Nanobody mutations against a Bradyrhizobium toxin

The starting design is a nanobody modelled against a toxin from Bradyrhizobium, possibly a single domain of it.

Target sequence: MAEYRLSERTRADLIDIYDFTESRFGKYQAEAYYAGLVRSFGLLADFPLIGQQVDELAAGYRRFRFQSHLIFYTVQPDHVEIRAILHGAQDIRPQLFD

Starting nanobody: QVQLVESGGGLVQAGGSLRLSCAVSGRTSSVIILGWFRQAPGKEREFVAGILVSDDTTYVADSAKGRFTISRDNAKNSVYLQMDSLKPEDTALYYCAALDDDIGTGDNLADLFDYWGQGTQVTVSS

Predicted complex (target, then binder):
């Protein structure tokens, strides 16, 4: 069975995204957006190589877009590790990763 | 809109082979995965095989590994499922499906797929 795991950084990112979305658009939209992110993690677990390789940002990282956000993850032998979730409009640079 | 039309189903004896085809047409630029699902009577749709549009990386369900191969031919806009060493338990209605890059919500893998063909019946006799 395909699995995903969330890094501590990702858990913090999810909290920030939920809080921002709720404050701006309300609870229903925040819950729907959060559910979409979680569904995307499931997709990445089932199809680990679907994301674009972005070794120039961080070695071994892949990137997958969900709406306004980019999900960064690595492929492990028995799961995918979700490493960060960043807004696609920001200037994403290598120092944002570890 | 994406249109998917399956063909190649039929009756085959156990141990035999079949090749399913899926003609893919319409607005395909946003499709990221093409795949095959199957549904036996009284059961839920089950993922069989998928292929990534970006680089043709393939995925095959455990129940079909070593026996089924998915491929596609971009010039013909077609996706194929080569089924070898068929067993009676492979008897099912086989669906071609496409997953769009606008990820939806749902409880299982099949719910993520946005477009479906009408299905082609595969019957494997013992």
């Amino acid at each position: 069975m395909a699995e995903y795991r969330l890094s501590e950084r990702t858990r913090a990112d999810l909290i920030d995204i939920y809080d921002f979305t709720e404050s701006r658009f309300g609870k229903y939209q925040a819950e729907a957006y959060y559910a979409g992110l979680v569904r995307s993690f499931g997709l990445l677990a089932d199809f680990p190589l679907i994301g674009q390789q972005v070794d120039e940002l961080a070695a071994g990282y892949r990137r997958f877009r969900f709406q306004s956000h980019l999900i960064f993850y690595t492929v492990q032998p028995d799961h995918v590790e979700i490493r960060a979730i960043l807004h696609g409009a920001q200037d994403i640079r290598p120092q944002l990763f570890d | 809109q994406v249109q998917l039309v399956e063909s190649g189903g039929g009756l085959v004896q156990a141990g035999g082979s079949l090749r399913l085809s899926c003609a893919v047409s319409g607005r395909t630029s946003s499709v990221i995965i093409l795949g095959w699902f199957r549904q036996a009577p009284g059961k839920e749709r089950e993922f069989v095989a998928g292929i990534l549009v970006s680089d043709d990386t393939t995925y095959v369900a455990d129940s079909a590994k070593g026996r089924f191969t998915i491929s596609r031919d971009n010039a013909k806009n077609s996706v194929y499922l080569q089924m070898d060493s068929l067993k009676p338990e492979d008897t099912a209605l086989y669906y071609c499906a496409a997953l769009d890059d606008d990820i939806g919500t749902g409880d299982n893998l099949a719910d993520l797929f946005d477009y479906w063909g009408q299905g082609t019946q595969v019957t494997v006799s013992s």

Numbering is sequential along each chain, not by an antibody scheme. The nanobody's CDR1 and CDR2 cover a largely hydrophobic target loop, Phe47 to Ile50, and its own framework Phe47 meets the target's Phe47. CDR3 reaches the target's helical Arg39 and Leu43, along with Phe47, Phe64 and Phe66.

All structures and outcomes here are computed, with nothing measured in a laboratory. Each trial mutates the nanobody and is compared with the parent sequence, the best design up to that point.

1. What happens with phenylalanine in place of Tyr59 and tyrosine in place of Gly106? Tyr59, in CDR2, rests on target Phe47 and Pro48 and hydrogen-bonds to the Leu49 backbone; Gly106, in CDR3, makes a backbone hydrogen bond to target Arg39. Result: A large predicted loss, with no reliable placement of the nanobody. The missing hydroxyl or the added bulk could be responsible.

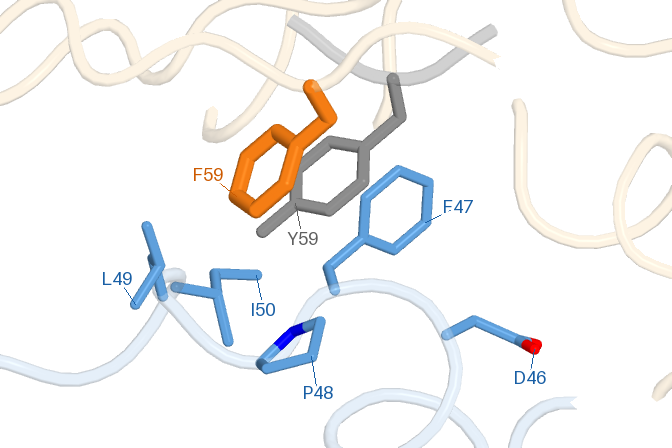
Phenylalanine in place of Tyr59 near target Asp46 to Ile50, with old side chains gray, new ones orange and target residues blue. Dashes in these pictures mark polar contacts in a single prediction; the text goes by what most predictions agree on, which may be fewer bonds.

2. What about valine in place of Ile32 and asparagine in place of Asp107? Ile32, in CDR1, contacts target Ile50 and Phe64, while Asp107, in CDR3, only grazes target Arg39. Result: The pair is predicted to destabilize the complex greatly, leaving its arrangement uncertain. Shortening a hydrophobic contact and removing a negative charge near arginine are both plausible causes.

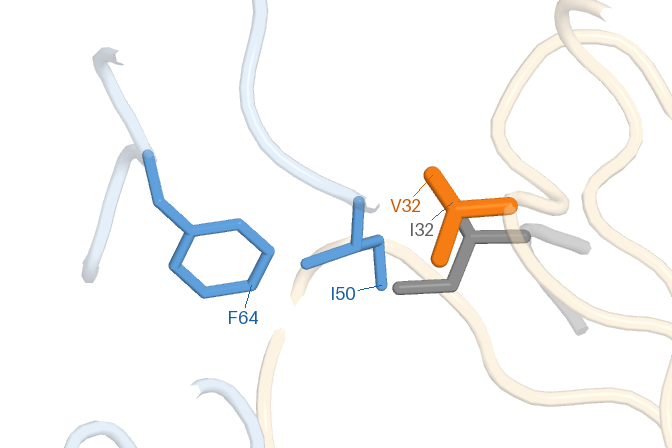
Valine in place of Ile32, beside target Ile50 and Phe64.

3. How do glutamate in place of Leu52 and leucine in place of Gly106 fare? Leu52, in CDR2, lies against target Phe47, Leu49 and Ile50; Gly106 bonds to target Arg39. Result: The variant is far less likely to bind, by the model, and cannot be placed reliably. Burying a charge among hydrophobic residues is probably costly, though losing glycine may also matter.

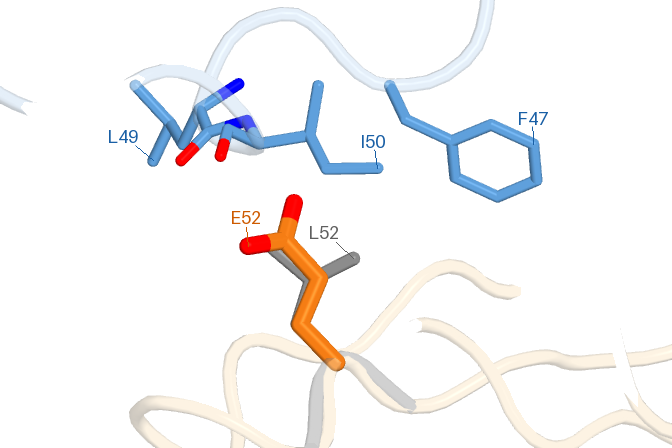
Glutamate in place of Leu52, overlaid on the parent's pose, with target Phe47, Leu49 and Ile50.

4. What follows from tyrosine in place of Leu52 and histidine in place of Tyr59? Both original residues touch target Phe47 and Leu49. Result: These mutations are predicted to impair binding severely, and no dependable arrangement emerges. Tyrosine may crowd the loop, and histidine may fall short of its backbone.

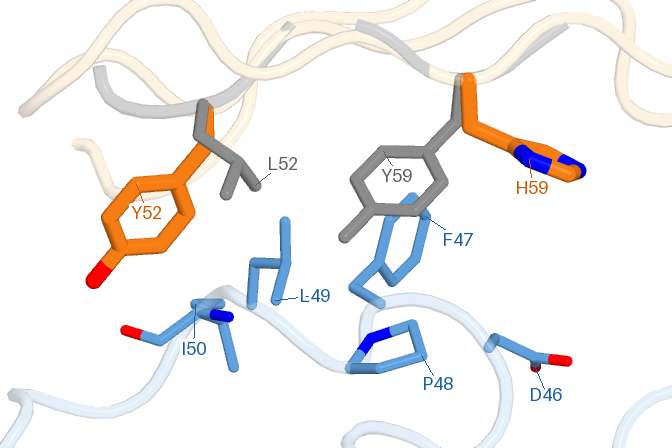
Tyrosine and histidine in place of Leu52 and Tyr59, overlaid on the parent's pose, with target Asp46 to Ile50.

5. What about glutamine in place of Gly104 and tryptophan in place of Gly106? In CDR3, Gly104 brushes target Arg39 and Gly106 hydrogen-bonds to it. Result: The predicted loss is large, and the nanobody's position is unclear. CDR3 may need the compactness or backbone freedom of glycine.

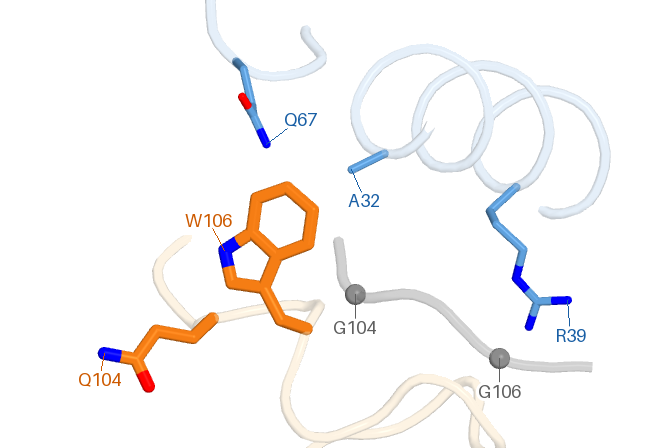
Glutamine and tryptophan in place of Gly104 and Gly106, overlaid on the parent's pose, with target Ala32, Arg39 and Gln67.

6. What do leucine in place of Ile32 and arginine in place of Ser54 do? Ile32 touches target Ile50 and Phe64; Ser54, in CDR2, has no consistent partner. Result: Together they are predicted to stabilize the complex, and both enter the parent sequence. Leu32 keeps the old contacts, while Arg54 hydrogen-bonds to the backbone of target Leu49 and Ile50, despite the like charge of target Arg62 nearby. In CDR3, Leu99 gains target Leu43, Ile103 leaves target Phe66, and Gly106 loses its hydrogen bond. Arginine's reach may help, but this trial cannot separate the mutations.

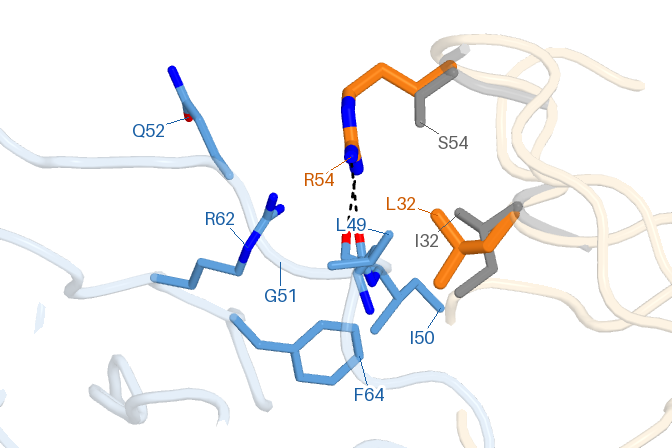
Leucine and arginine in place of Ile32 and Ser54, with target Leu49 to Gln52, Arg62 and Phe64.

7. What does serine in place of Gly106 do alone? The glycine now only skims target Arg39. Result: This is predicted to impair binding. Ser106 restores the backbone hydrogen bond to Arg39 and the nanobody's Ile103 regains target Phe66, so the contacts do not explain the loss. CDR3 may favor a backbone shape that glycine adopts more easily.

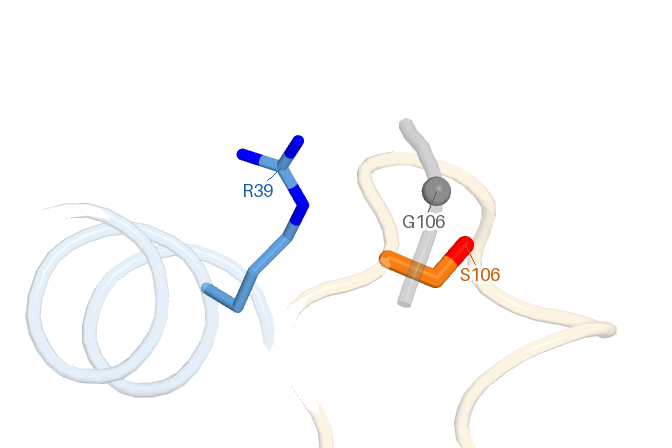
Serine in place of Gly106, beside target Arg39.

8. How about leucine in place of Ile33 and threonine in place of Tyr59? Ile33, in CDR1, contacts target Phe47 and Ile50; Tyr59 spans target Phe47 to Leu49. Result: By the model, this variant is much less likely to bind. The nanobody shifts: Leu33 keeps the old partners, but Thr59 touches Phe47 and bonds to the target's Asp46 backbone, giving up Pro48 and Leu49. Leu32 loses target Phe64, Leu99 loses target Leu43, and a backbone bond to target Arg39 passes from Gly104 to Asp107. Threonine may be too short to hold the original arrangement.

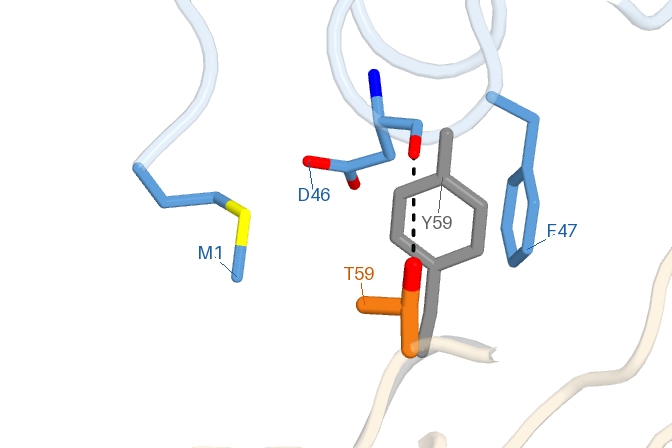
Threonine in place of Tyr59, with the parent overlaid on the variant's pose, near target Met1, Asp46 and Phe47.

9. What comes of tyrosine in place of Leu52 and glutamine in place of Arg54? Leu52 meets the side chains of target Leu49 and Ile50, and Arg54 bonds to their backbone. Result: The complex is predicted to be strongly destabilized, with no trustworthy structure. Crowding at 52 and shorter reach at 54 could both contribute.

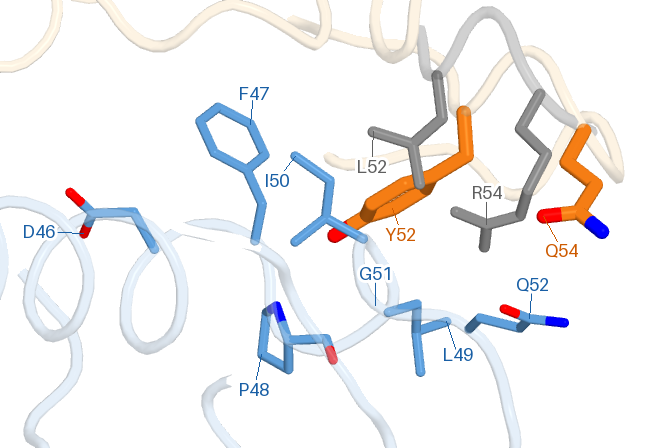
Tyrosine and glutamine in place of Leu52 and Arg54, with target Asp46 to Gln52.

10. What about isoleucine in place of Leu52 and glutamate in place of Asp101? Leu52 rests on target Leu49 and Ile50; Asp101, in CDR3, has no lasting target contact. Result: A predicted gain, and both mutations are kept. Ile52 has the same partners and Glu101 still has none, so the contacts offer no clear explanation. Isoleucine's branching may fit the loop better.

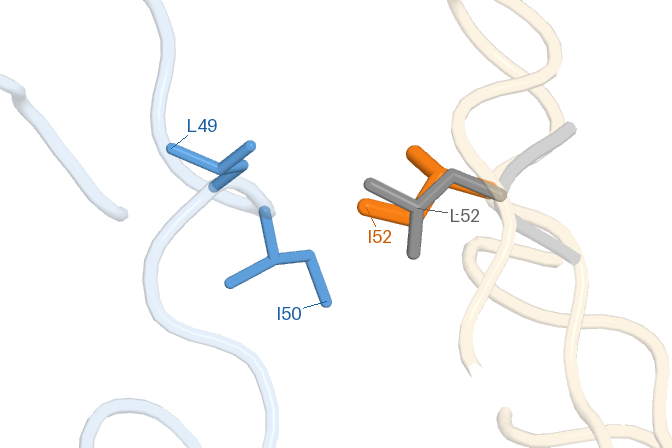
Isoleucine in place of Leu52, beside target Leu49 and Ile50.

11. What is the effect of valine in place of Thr57? This CDR2 threonine leans on target Leu49. Result: The mutation is predicted to improve binding and joins the parent sequence. Val57 keeps the contact, and the nanobody's Glu101 forms a salt bridge with target Arg65. Exchanging a hydroxyl for a methyl group probably suits the nonpolar leucine.

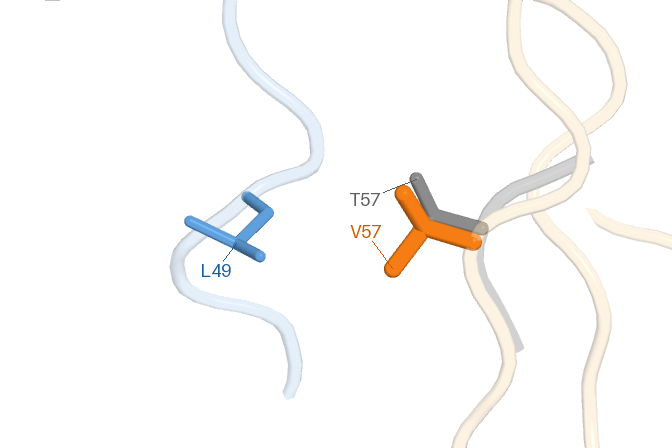
Valine in place of Thr57, beside target Leu49.

12. What does tryptophan in place of Tyr59 do? The tyrosine still covers target Phe47 and Pro48 and bonds to the Leu49 backbone. Result: This mutation alone brings a large predicted loss and an uncertain placement. Tryptophan is bulkier and lacks the hydroxyl, suggesting that an aromatic ring is not enough here.

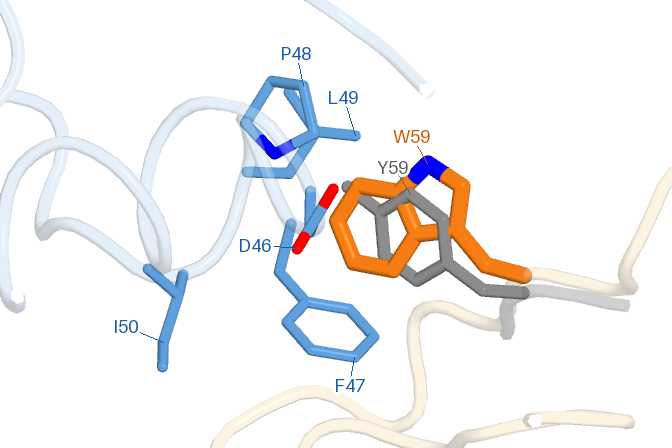
Tryptophan in place of Tyr59, with target Asp46 to Ile50.

13. How does methionine in place of Ile33 fare? The isoleucine sits against target Phe47 and Ile50. Result: The variant is more likely to bind, by the model, and becomes the parent sequence. Met33 touches the same residues; its flexible, unbranched side chain may settle against them more closely.

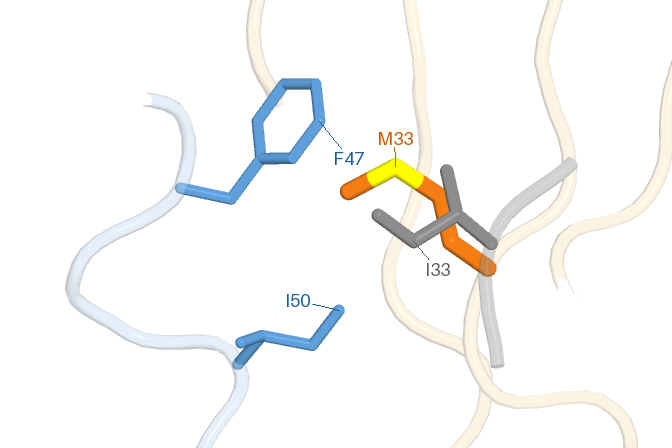
Methionine in place of Ile33, beside target Phe47 and Ile50.

14. What about tyrosine in place of Leu32 together with tryptophan in place of Tyr59? Leu32 contacts target Ile50 and Phe64, and Tyr59 holds target Phe47 to Leu49. Result: Binding is predicted to be badly impaired, with no credible arrangement. Trp59 gives a large loss alone in trial 12, so little can be inferred about Tyr32.

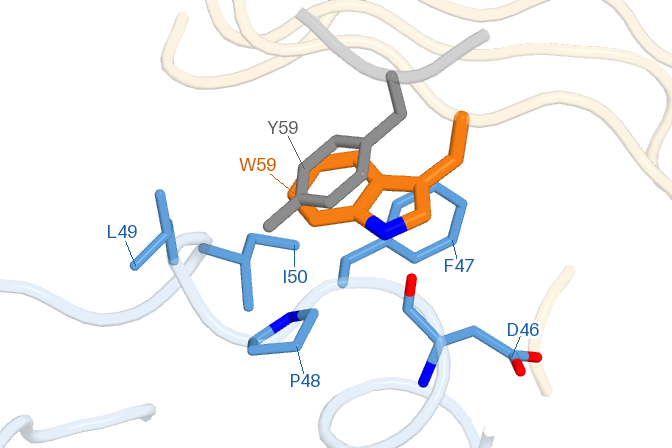
Tryptophan in place of Tyr59, near target Asp46 to Ile50.

15. What happens with phenylalanine in place of Ile103 and alanine in place of Gly106? In CDR3, Ile103 lies along target Arg39, which Gly106 just brushes. Result: The pair is predicted to destabilize the complex. Phe103 reaches target Ser40, Leu43, Phe64 and Phe66, and Ala106 makes a backbone bond to Arg39, but the nanobody's Leu32 and Met33 both lose target Ile50. The ring may displace CDR1, or replacing glycine may be the cost.

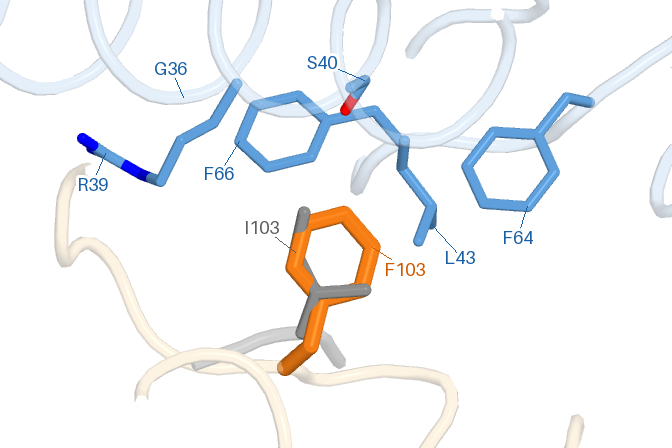
Phenylalanine in place of Ile103, with target Gly36, Arg39, Ser40, Leu43, Phe64 and Phe66.

16. What does glutamine in place of Arg54 do alone? The arginine bonds to the backbone of target Leu49, Ile50 and Gly51, close to target Arg62. Result: A predicted loss. Gln54 finds no regular partner, although the nanobody's Ile103 picks up target Ser40 and Phe66. Arginine's hydrogen bonds apparently outweigh any repulsion from Arg62.

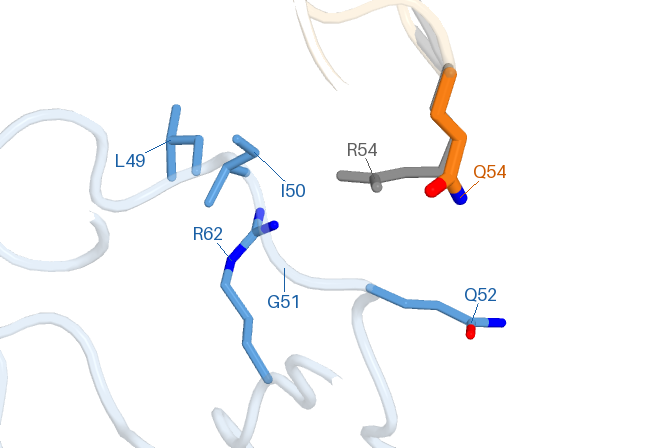
Glutamine in place of Arg54, with target Leu49 to Gln52 and Arg62.

17. What about glutamine in place of Thr105 and glutamate in place of Gly106? Thr105, in CDR3, presses on target Arg39, while Gly106 grazes it. Result: The model rates this variant far less likely to bind. Gln105 makes a backbone bond to Arg39, Glu106 forms no salt bridge with it, and the nanobody's Leu32 loses target Ile50. The longer side chains may distort CDR3.

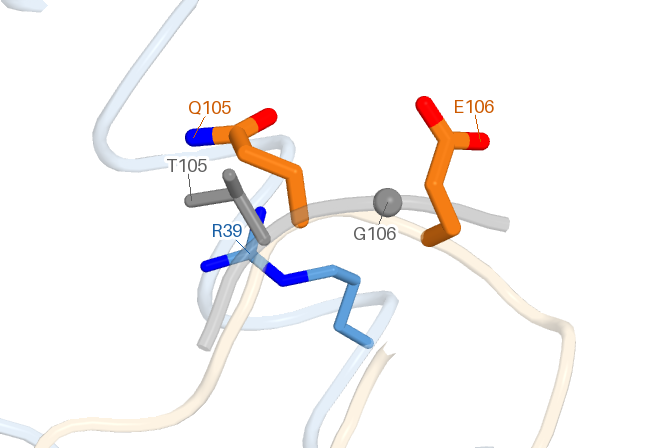
Glutamine and glutamate in place of Thr105 and Gly106, beside target Arg39.

The best design overall comes from trial 13 and carries Leu32, Met33, Ile52, Arg54, Val57 and Glu101. It shows a large predicted gain over the start and a confidently modelled interface, though the Glu101 salt bridge is not among its final contacts.

Final nanobody: QVQLVESGGGLVQAGGSLRLSCAVSGRTSSVLMLGWFRQAPGKEREFVAGIIVRDDVTYVADSAKGRFTISRDNAKNSVYLQMDSLKPEDTALYYCAALDEDIGTGDNLADLFDYWGQGTQVTVSS

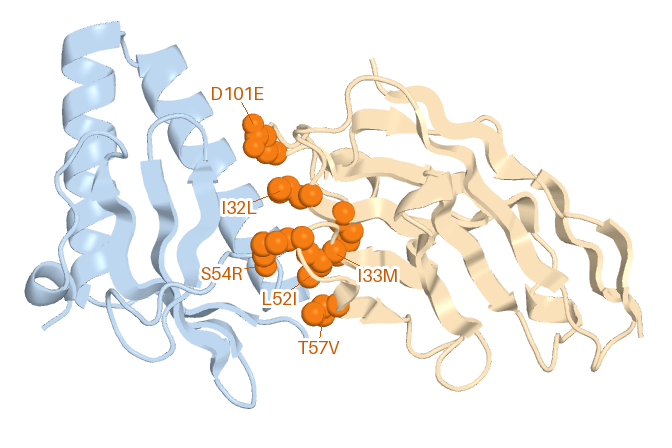
The final complex, target pale blue and nanobody pale orange, with side chains that differ from the start as orange spheres.

For this target, the predictions favor close hydrophobic cover of its Phe47 to Ile50 loop and nearby Phe64. Aliphatic nanobody residues supply much of it: leucine at 32, methionine at 33, isoleucine at 52 and valine at 57. The nanobody's Phe47, Leu109 and Phe113 also surround target Phe47, while Leu99, Ile103, Thr105 and Leu112 cover the helix at target Arg39 and Leu43; of these, only 103 and 105 are varied.

The target loop's backbone calls for hydrogen-bond donors with enough reach, namely tyrosine at 59 and arginine at 54. The predictions argue against replacing Tyr59 or Gly106, since every variant that does so fares worse. Glutamate and tyrosine at 52 also look unfavorable, though they are tested only alongside other mutations. Extra CDR3 contacts do not by themselves bring a predicted gain, and the predictions favor keeping the hold of CDR1 and CDR2 on the target loop.